A phenylalanine on a loop of the target, an arginase family protein from the Asgard group, stood out in the binding site: the N-terminus and three helices of a 66-residue minibinder converged on it. All structures and effects described here came from computational prediction rather than measurement, and real binding may differ.

Target sequence: MEAGRKIMVKTYKVFGAALDPSDSETKILIKHGVLESKLMGRKISGQYEDPYEAFIAESKILQKPNFQNIGRFPVESWLRPKPELGDEVFLTPLDFRLFLDSDGCREYAERLAGFVEKQVFPATPLMIGTDHSLTGGVLRALVKKYGAENITLVVFDGHFDAIPTDLRLGLVKYAKEHKDDVVIPFPEMIDSIGTHETIPRSYNCGTFLYHLIEERVVFPHNVIVYGVMDYPSDEMRKVEDPRVRSYVTFYSALENQGMQIIPNYKDNEKTNQEFQKALERLETPFLYLSVDVDVSALNAVLAARFMEFIGIDASALLLAGHIIKEWMDKTKVDLIGLDLMEIEVHFLNADLKKSGKTDQTIALMDEFLFKIGL

Starting binder: MFEFLKELIKEYPDKDSPAYLILKNILDNITSNIRFFFSYLRFKPKSEEEVEEELEEIKEILKEIF

Modelled complex:
Amino acid sequence: MEAGRKIMVKTYKVFGAALDPSDSETKILIKHGVLESKLMGRKISGQYEDPYEAFIAESKILQKPNFQNIGRFPVESWLRPKPELGDEVFLTPLDFRLFLDSDGCREYAERLAGFVEKQVFPATPLMIGTDHSLTGGVLRALVKKYGAENITLVVFDGHFDAIPTDLRLGLVKYAKEHKDDVVIPFPEMIDSIGTHETIPRSYNCGTFLYHLIEERVVFPHNVIVYGVMDYPSDEMRKVEDPRVRSYVTFYSALENQGMQIIPNYKDNEKTNQEFQKALERLETPFLYLSVDVDVSALNAVLAARFMEFIGIDASALLLAGHIIKEWMDKTKVDLIGLDLMEIEVHFLNADLKKSGKTDQTIALMDEFLFKIGL
Amino acid sequence: MFEFLKELIKEYPDKDSPAYLILKNILDNITSNIRFFFSYLRFKPKSEEEVEEELEEIKEILKEIF
Repeated sequence: MEAGRKIMVKTYKVFGAALDPSDSETKILIKHGVLESKLMGRKISGQYEDPYEAFIAESKILQKPNFQNIGRFPVESWLRPKPELGDEVFLTPLDFRLFLDSDGCREYAERLAGFVEKQVFPATPLMIGTDHSLTGGVLRALVKKYGAENITLVVFDGHFDAIPTDLRLGLVKYAKEHKDDVVIPFPEMIDSIGTHETIPRSYNCGTFLYHLIEERVVFPHNVIVYGVMDYPSDEMRKVEDPRVRSYVTFYSALENQGMQIIPNYKDNEKTNQEFQKALERLETPFLYLSVDVDVSALNAVLAARFMEFIGIDASALLLAGHIIKEWMDKTKVDLIGLDLMEIEVHFLNADLKKSGKTDQTIALMDEFLFKIGL
Repeated sequence: MFEFLKELIKEYPDKDSPAYLILKNILDNITSNIRFFFSYLRFKPKSEEEVEEELEEIKEILKEIF
């Protein structure tokens, strides 16, 4: 059959992108622990260098012949989850803060766009990485190839990464001044996080989608964010203070531009019903899917970089994957790239000996890849 | 929740263990990450009782995991 077999299974180029620039105390402690273990010959953070190495070793989906492992996007050693001996002088809160505040993640996203253009195309990118801000690098490359207006972006995330950090600081200041209007379960934290007068609007894992929208890399009417835990409540919407109104109206402005924000309802079936409706409103020919693993934090995933709430359960996440597959089959939307992001390599396959539980992040994400039709 | 996590962390004296590091990460995120403050901030008239019920659900899940 000369012509009848020209339609081939899509080829993916799988690559790692382990940028890990967090200035958090625990993240820095873990990196120093890696260096101490290298000096002493001990293991404290698992066997893999990064999430890419872990997934190519353990994923069943990525063993299929249409997946080509092409290696890692270059990241400076002190910015990796597992630094090199000699990096100790850079492993400080100040150095990571300066990297973040000076748009270091934007610079890396721009380098990543070049990597995708030169090393990945014409194959479909599959990024397995750490800092979610690098999704913007893949999207910049795809926009040049396909046009921003033609790309639907679906983001699975427990956090809404389209909010500038200073709007969140405004809510902290409001809560400090109006304790009678709020319930604060952790009152001790309010003084520690409310000390800044201003916060720069740098490009990072918590803001990258805000910047992609401002720069017209993506259009709000082509974006779905799924599983968000920080969506404004009905109570918050009634508050008149300008700082609370700024936070609330920022969400409303994006929704008025057509962005579909699907909060994590306690009823995960409702969350998936709204997700299915959201997909049905989209009309672009191309899809990019970005999965922050913290969308299922604690409930199903222990190897997320930032966890503090109960995410979507495993069965609901897998059903969401099936919903995407059915929608792509019906509409013929082409999946032009995807990523698995915010994976904490130090927690992958963690054995919690007291409870007898073991982290299932790789197995869950591998099953999710299967459910979306890979 | 803060006092609960501090007591739970004490059950893991090995500071190199994955359980300790995961719990420490959760505590750091709750206490020092501006993004996570809002996951727990509630506006009245949501009652303190309703908020406490939500926290007990989270505590029970953490007890099952750890």

That phenylalanine, F186, met binder residues M1, F2, I30 and Y40. Each mutant carried one swap in the parent sequence, meaning the best design up to that point.

## Mutant 1: N29F

Following N29F, the binder was predicted to hold the target less tightly. In helix 2, N29 had rested against target F306 and hydrogen-bonded to the backbone of M307. Phenylalanine touched target F306 and E308 but could not make that bond, which probably outweighed the added packing.

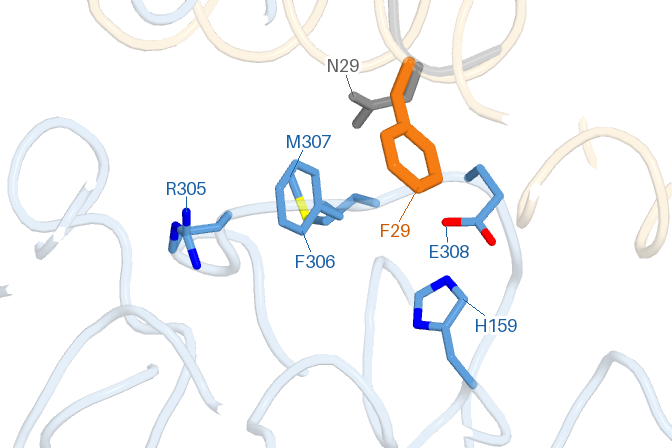
N29F is shown with the old side chain in gray, the new one in orange, and target residues including F306, M307 and E308 in blue. In every panel, a dashed line is a polar contact in that particular model; only those that persist from model to model count as bonds in the text.

## Mutant 2: R35D

With R35D, predicted affinity matched that of the parent sequence, which was retained. In helix 3, R35 had contacted target H159 and R168 and formed a salt bridge with D161. Aspartate stayed against H159 and paired with R168 instead. This patch offered both charges, so one bridge plausibly replaced the other.

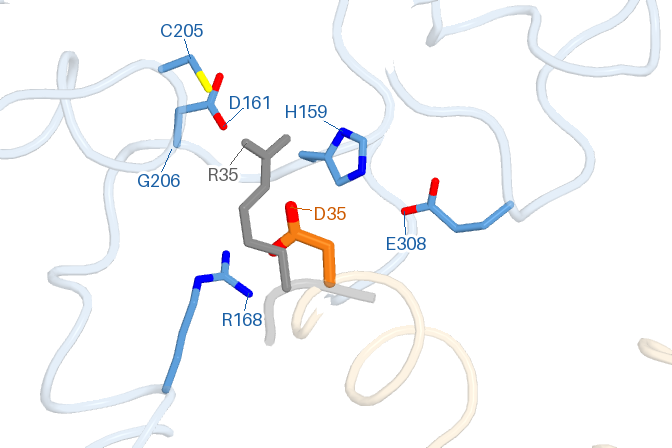
R35D is shown with target H159, D161 and R168.

## Mutant 3: L62I

Introduced into the parent sequence, L62I produced a gain in predicted binding and was carried forward. In helix 4, leucine had met target L298, whereas isoleucine reached both L298 and F309. Branching closer to the backbone apparently suited this hydrophobic surface. Binder L41 also gained contact with target L171.

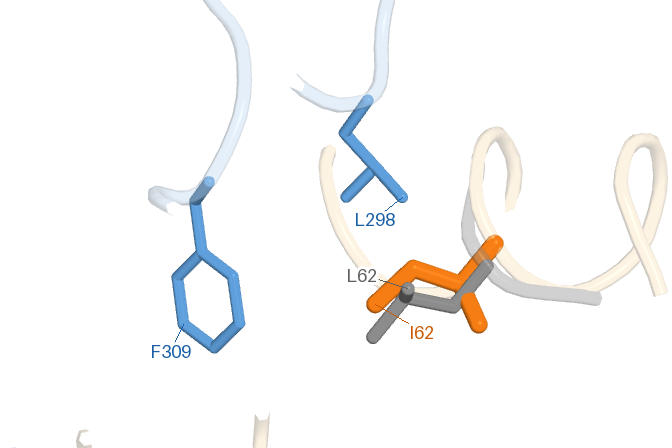
L62I is shown with target L298 and F309.

## Mutant 4: N29F with I62 present

N29F, now in the parent sequence containing I62, made for a far worse binder in the prediction. The hydrogen bond to the target M307 backbone again disappeared, and the ring lay against F306 alone. Losses in both backgrounds suggested that this position served as a polar anchor.

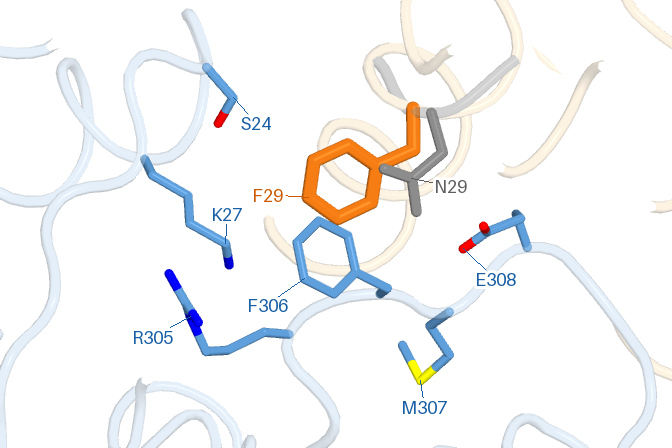
N29F is shown with target R305, F306, M307 and E308.

## Mutant 5: N33V

Put simply, N33V was expected to make the binder stick far less tightly. N33, in the loop between helices 2 and 3, had only grazed target F306, and valine merely brushed T165, L169, R168 and G194. These faint contacts did not explain so large a loss. Asparagine can adopt turn conformations that valine disfavors, so a distorted loop was one possibility.

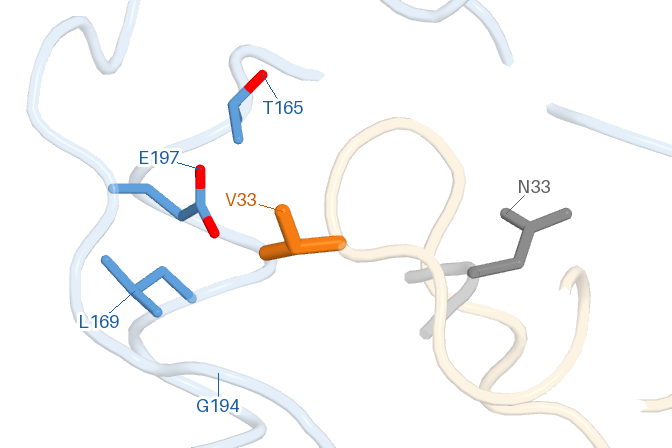
N33V is shown with target T165, L169, G194 and E197, with the old binder superimposed on the new pose.

## Mutant 6: P18L

The computed affinity conferred by P18L trailed that of the parent sequence. Both side chains touched target A350, so the local contact gave no explanation, although proline may have helped shape the start of helix 2. Elsewhere, binder M1 parted from target F309, and binder E11 and Y12 from target K354. The K354 contacts had also vanished in the neutral R35D mutant, making them an unlikely sole cause.

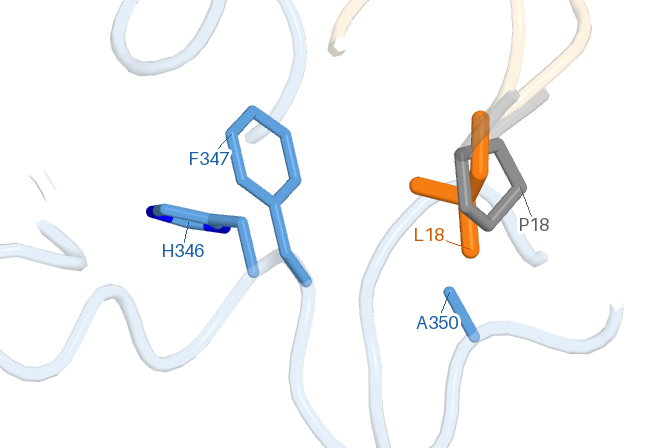
P18L is shown with target H346, F347 and A350.

## Mutant 7: F38I

Following F38I, the binder was predicted to bind more tightly, and the swap joined L62I in the parent sequence. In helix 3, phenylalanine had lain against target R168, L171 and V172. Isoleucine kept R168 and L171 and exchanged V172 for Y247, suggesting that a compact aliphatic group fitted better than a ring. Nearby, binder L41 gained contact with target A175.

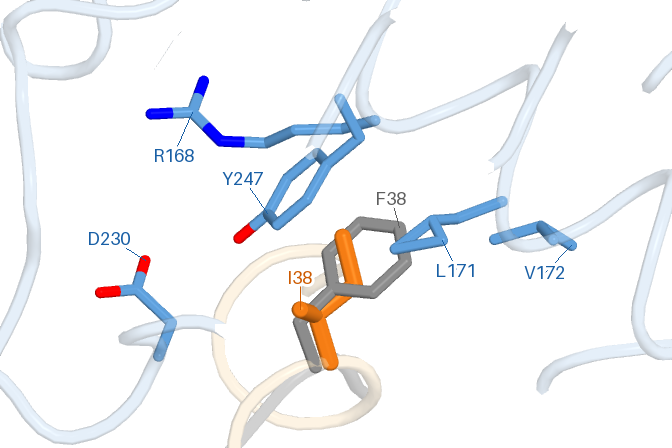
F38I is shown with target R168, L171, V172 and Y247.

## Mutant 8: E54D

With E54D, modelled affinity decreased relative to the parent sequence. In helix 4, E54 had scarcely reached target K266, whereas aspartate formed a salt bridge with it. That gain could not account for the decline. Aspartate's lower helix propensity may have contributed, as may the loss of binder contacts with target K354 and between binder L21 and target F347.

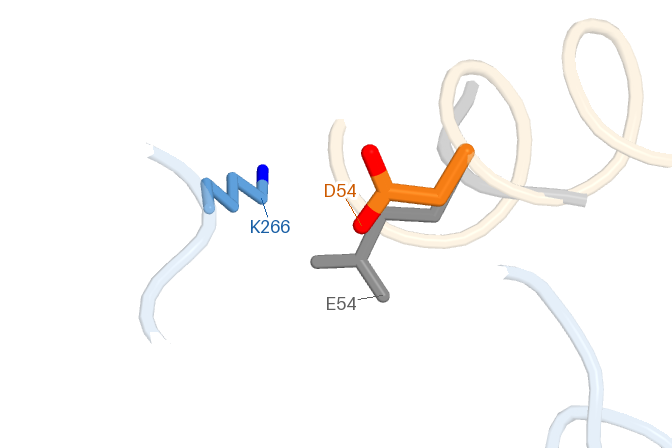
E54D is shown with target K266.

## Mutant 9: L21Y

Introduced into the parent sequence, L21Y produced no net change in predicted binding and was not kept. Tyrosine preserved this helix 2 position's contacts with target I30 and F347 and added L29, while binder D16 gained a salt bridge with target R42. The site seemed to accommodate a larger residue without rewarding it.

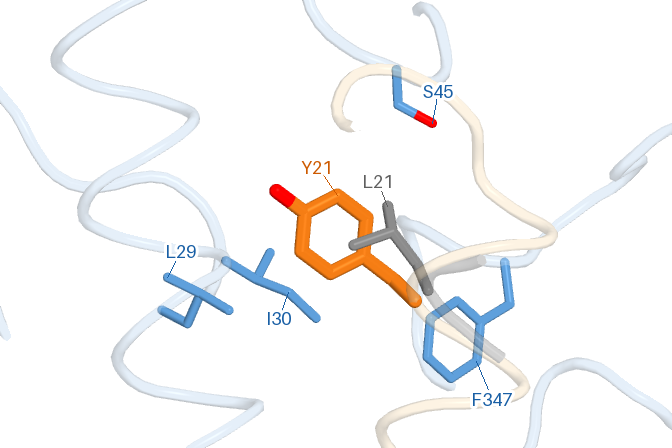
L21Y is shown with target L29, I30 and F347.

## Mutant 10: F66N

Against the target, F66N made for a far worse binder as modelled. The C-terminal phenylalanine had leaned on target L352, but asparagine made only glancing contact with K354. Hydrogen bonds from binder N29 to target M307 and from binder T31 to target S192 also disappeared. Removing a hydrophobic anchor may therefore have shifted the binder more widely.

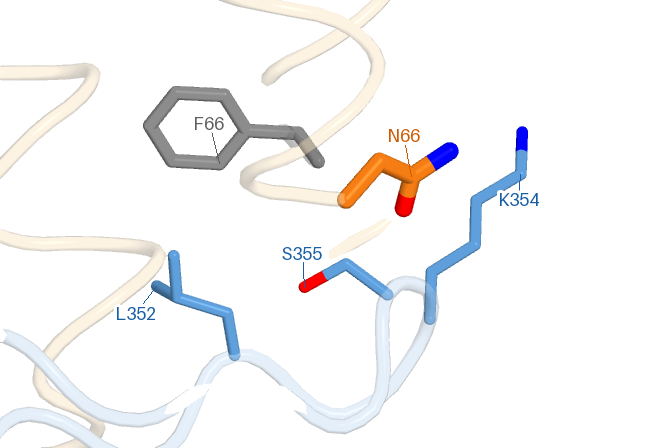
F66N is shown with target L352, K354 and S355.

## Mutant 11: I65M

I65M was expected to leave the binder sticking about as before, and the parent sequence stood. Near the end of helix 4, both residues contacted target L298 and L302 and hydrogen-bonded through their backbone to S355. Either hydrophobic side chain appeared adequate, even though binder I62 lost touch with target L298 in the mutant.

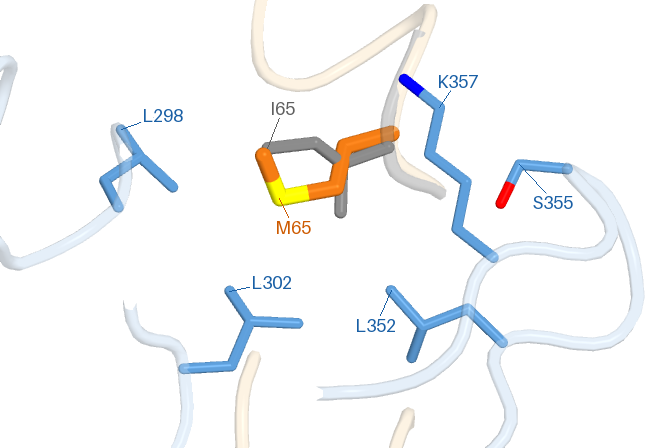
I65M is shown with target L298, L302 and S355.

## Mutant 12: L41F

The predicted affinity conferred by L41F fell short of that of the parent sequence. In the loop after helix 3, leucine had touched target A175 and V182, and phenylalanine added L171 and I184. However, binder S39 lost its hydrogen bond to target E308, perhaps because the bulkier ring displaced the neighboring backbone.

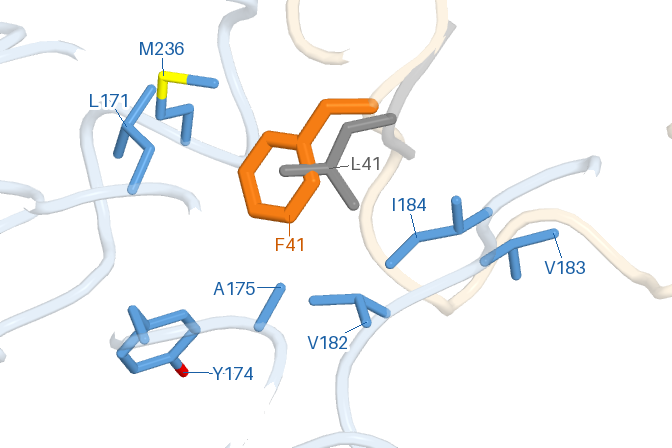
L41F is shown with target L171, A175, V182 and I184.

## Mutant 13: I22L

Following I22L, the binder was computed to bind less tightly. Leucine retained this helix 2 position's contact with target F347 and added L302. The adjacent binder L21 came away from F347, however, and the contacts with target K354 were lost. The altered branching may have reseated the helix, though the contacts did not settle the cause.

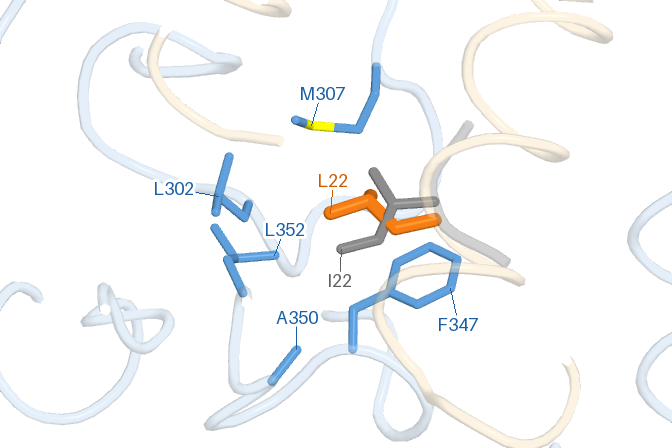
I22L is shown with target L302, M307 and F347.

## Mutant 14: K44V

With K44V, predicted affinity dropped sharply relative to the parent sequence. In the loop before helix 4, K44 had stretched along target D181, V182 and V183 and hydrogen-bonded to the D180 backbone. Valine kept only the packing and backbone-to-backbone bond with D181. It probably lacked the reach and polarity to hold this target loop. More distant contacts, including binder L21 with target F347, were also lost.

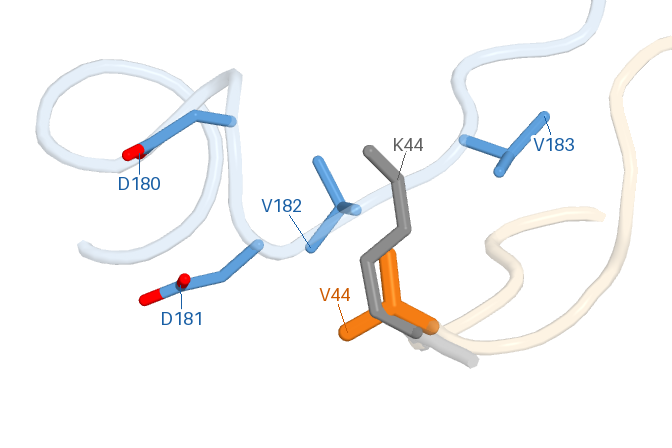
K44V is shown with target D180, D181, V182 and V183.

## Final design and target preferences

The best design was F38I/L62I. It was predicted to bind far better than the starting binder, and its interface was modelled with confidence.

Final binder: MFEFLKELIKEYPDKDSPAYLILKNILDNITSNIRFFISYLRFKPKSEEEVEEELEEIKEIIKEIF

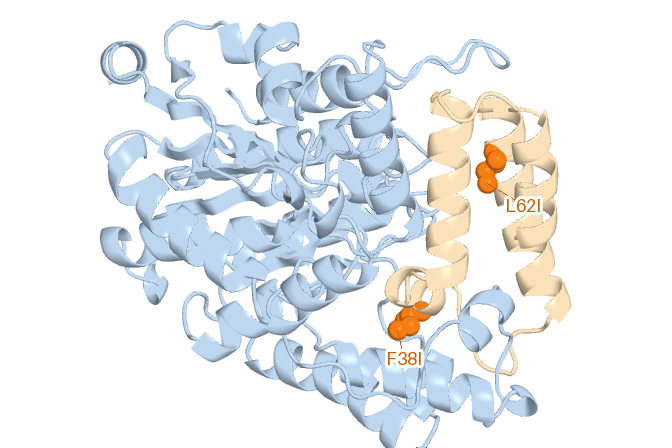
The final complex is shown with the target in pale blue, the binder in pale orange and the F38I/L62I side chains as orange spheres.

The predictions favored hydrophobic side chains of the right shape: isoleucine at binder position 38, against target R168, L171 and Y247, and at 62, against target L298 and F309. They also favored keeping binder F66 on target L352, N29 bonded to the target M307 backbone, the long, polar K44 along target D180 to V183, and N33 in the turn. Binder I34, F36, F37, Y40 and F43 supplied broad nonpolar packing, with F36 and Y40 on target F186, but were never varied.

Aspartate at binder position 35, tyrosine at 21 and methionine at 65 were tolerated without predicted benefit. The swaps most strongly disfavored were N29F, N33V, K44V and F66N, followed by P18L, I22L, L41F and E54D. An added contact or salt bridge was not enough in itself, and the predictions favored improving nonpolar fit while preserving the hydrogen bonds to the target's loops.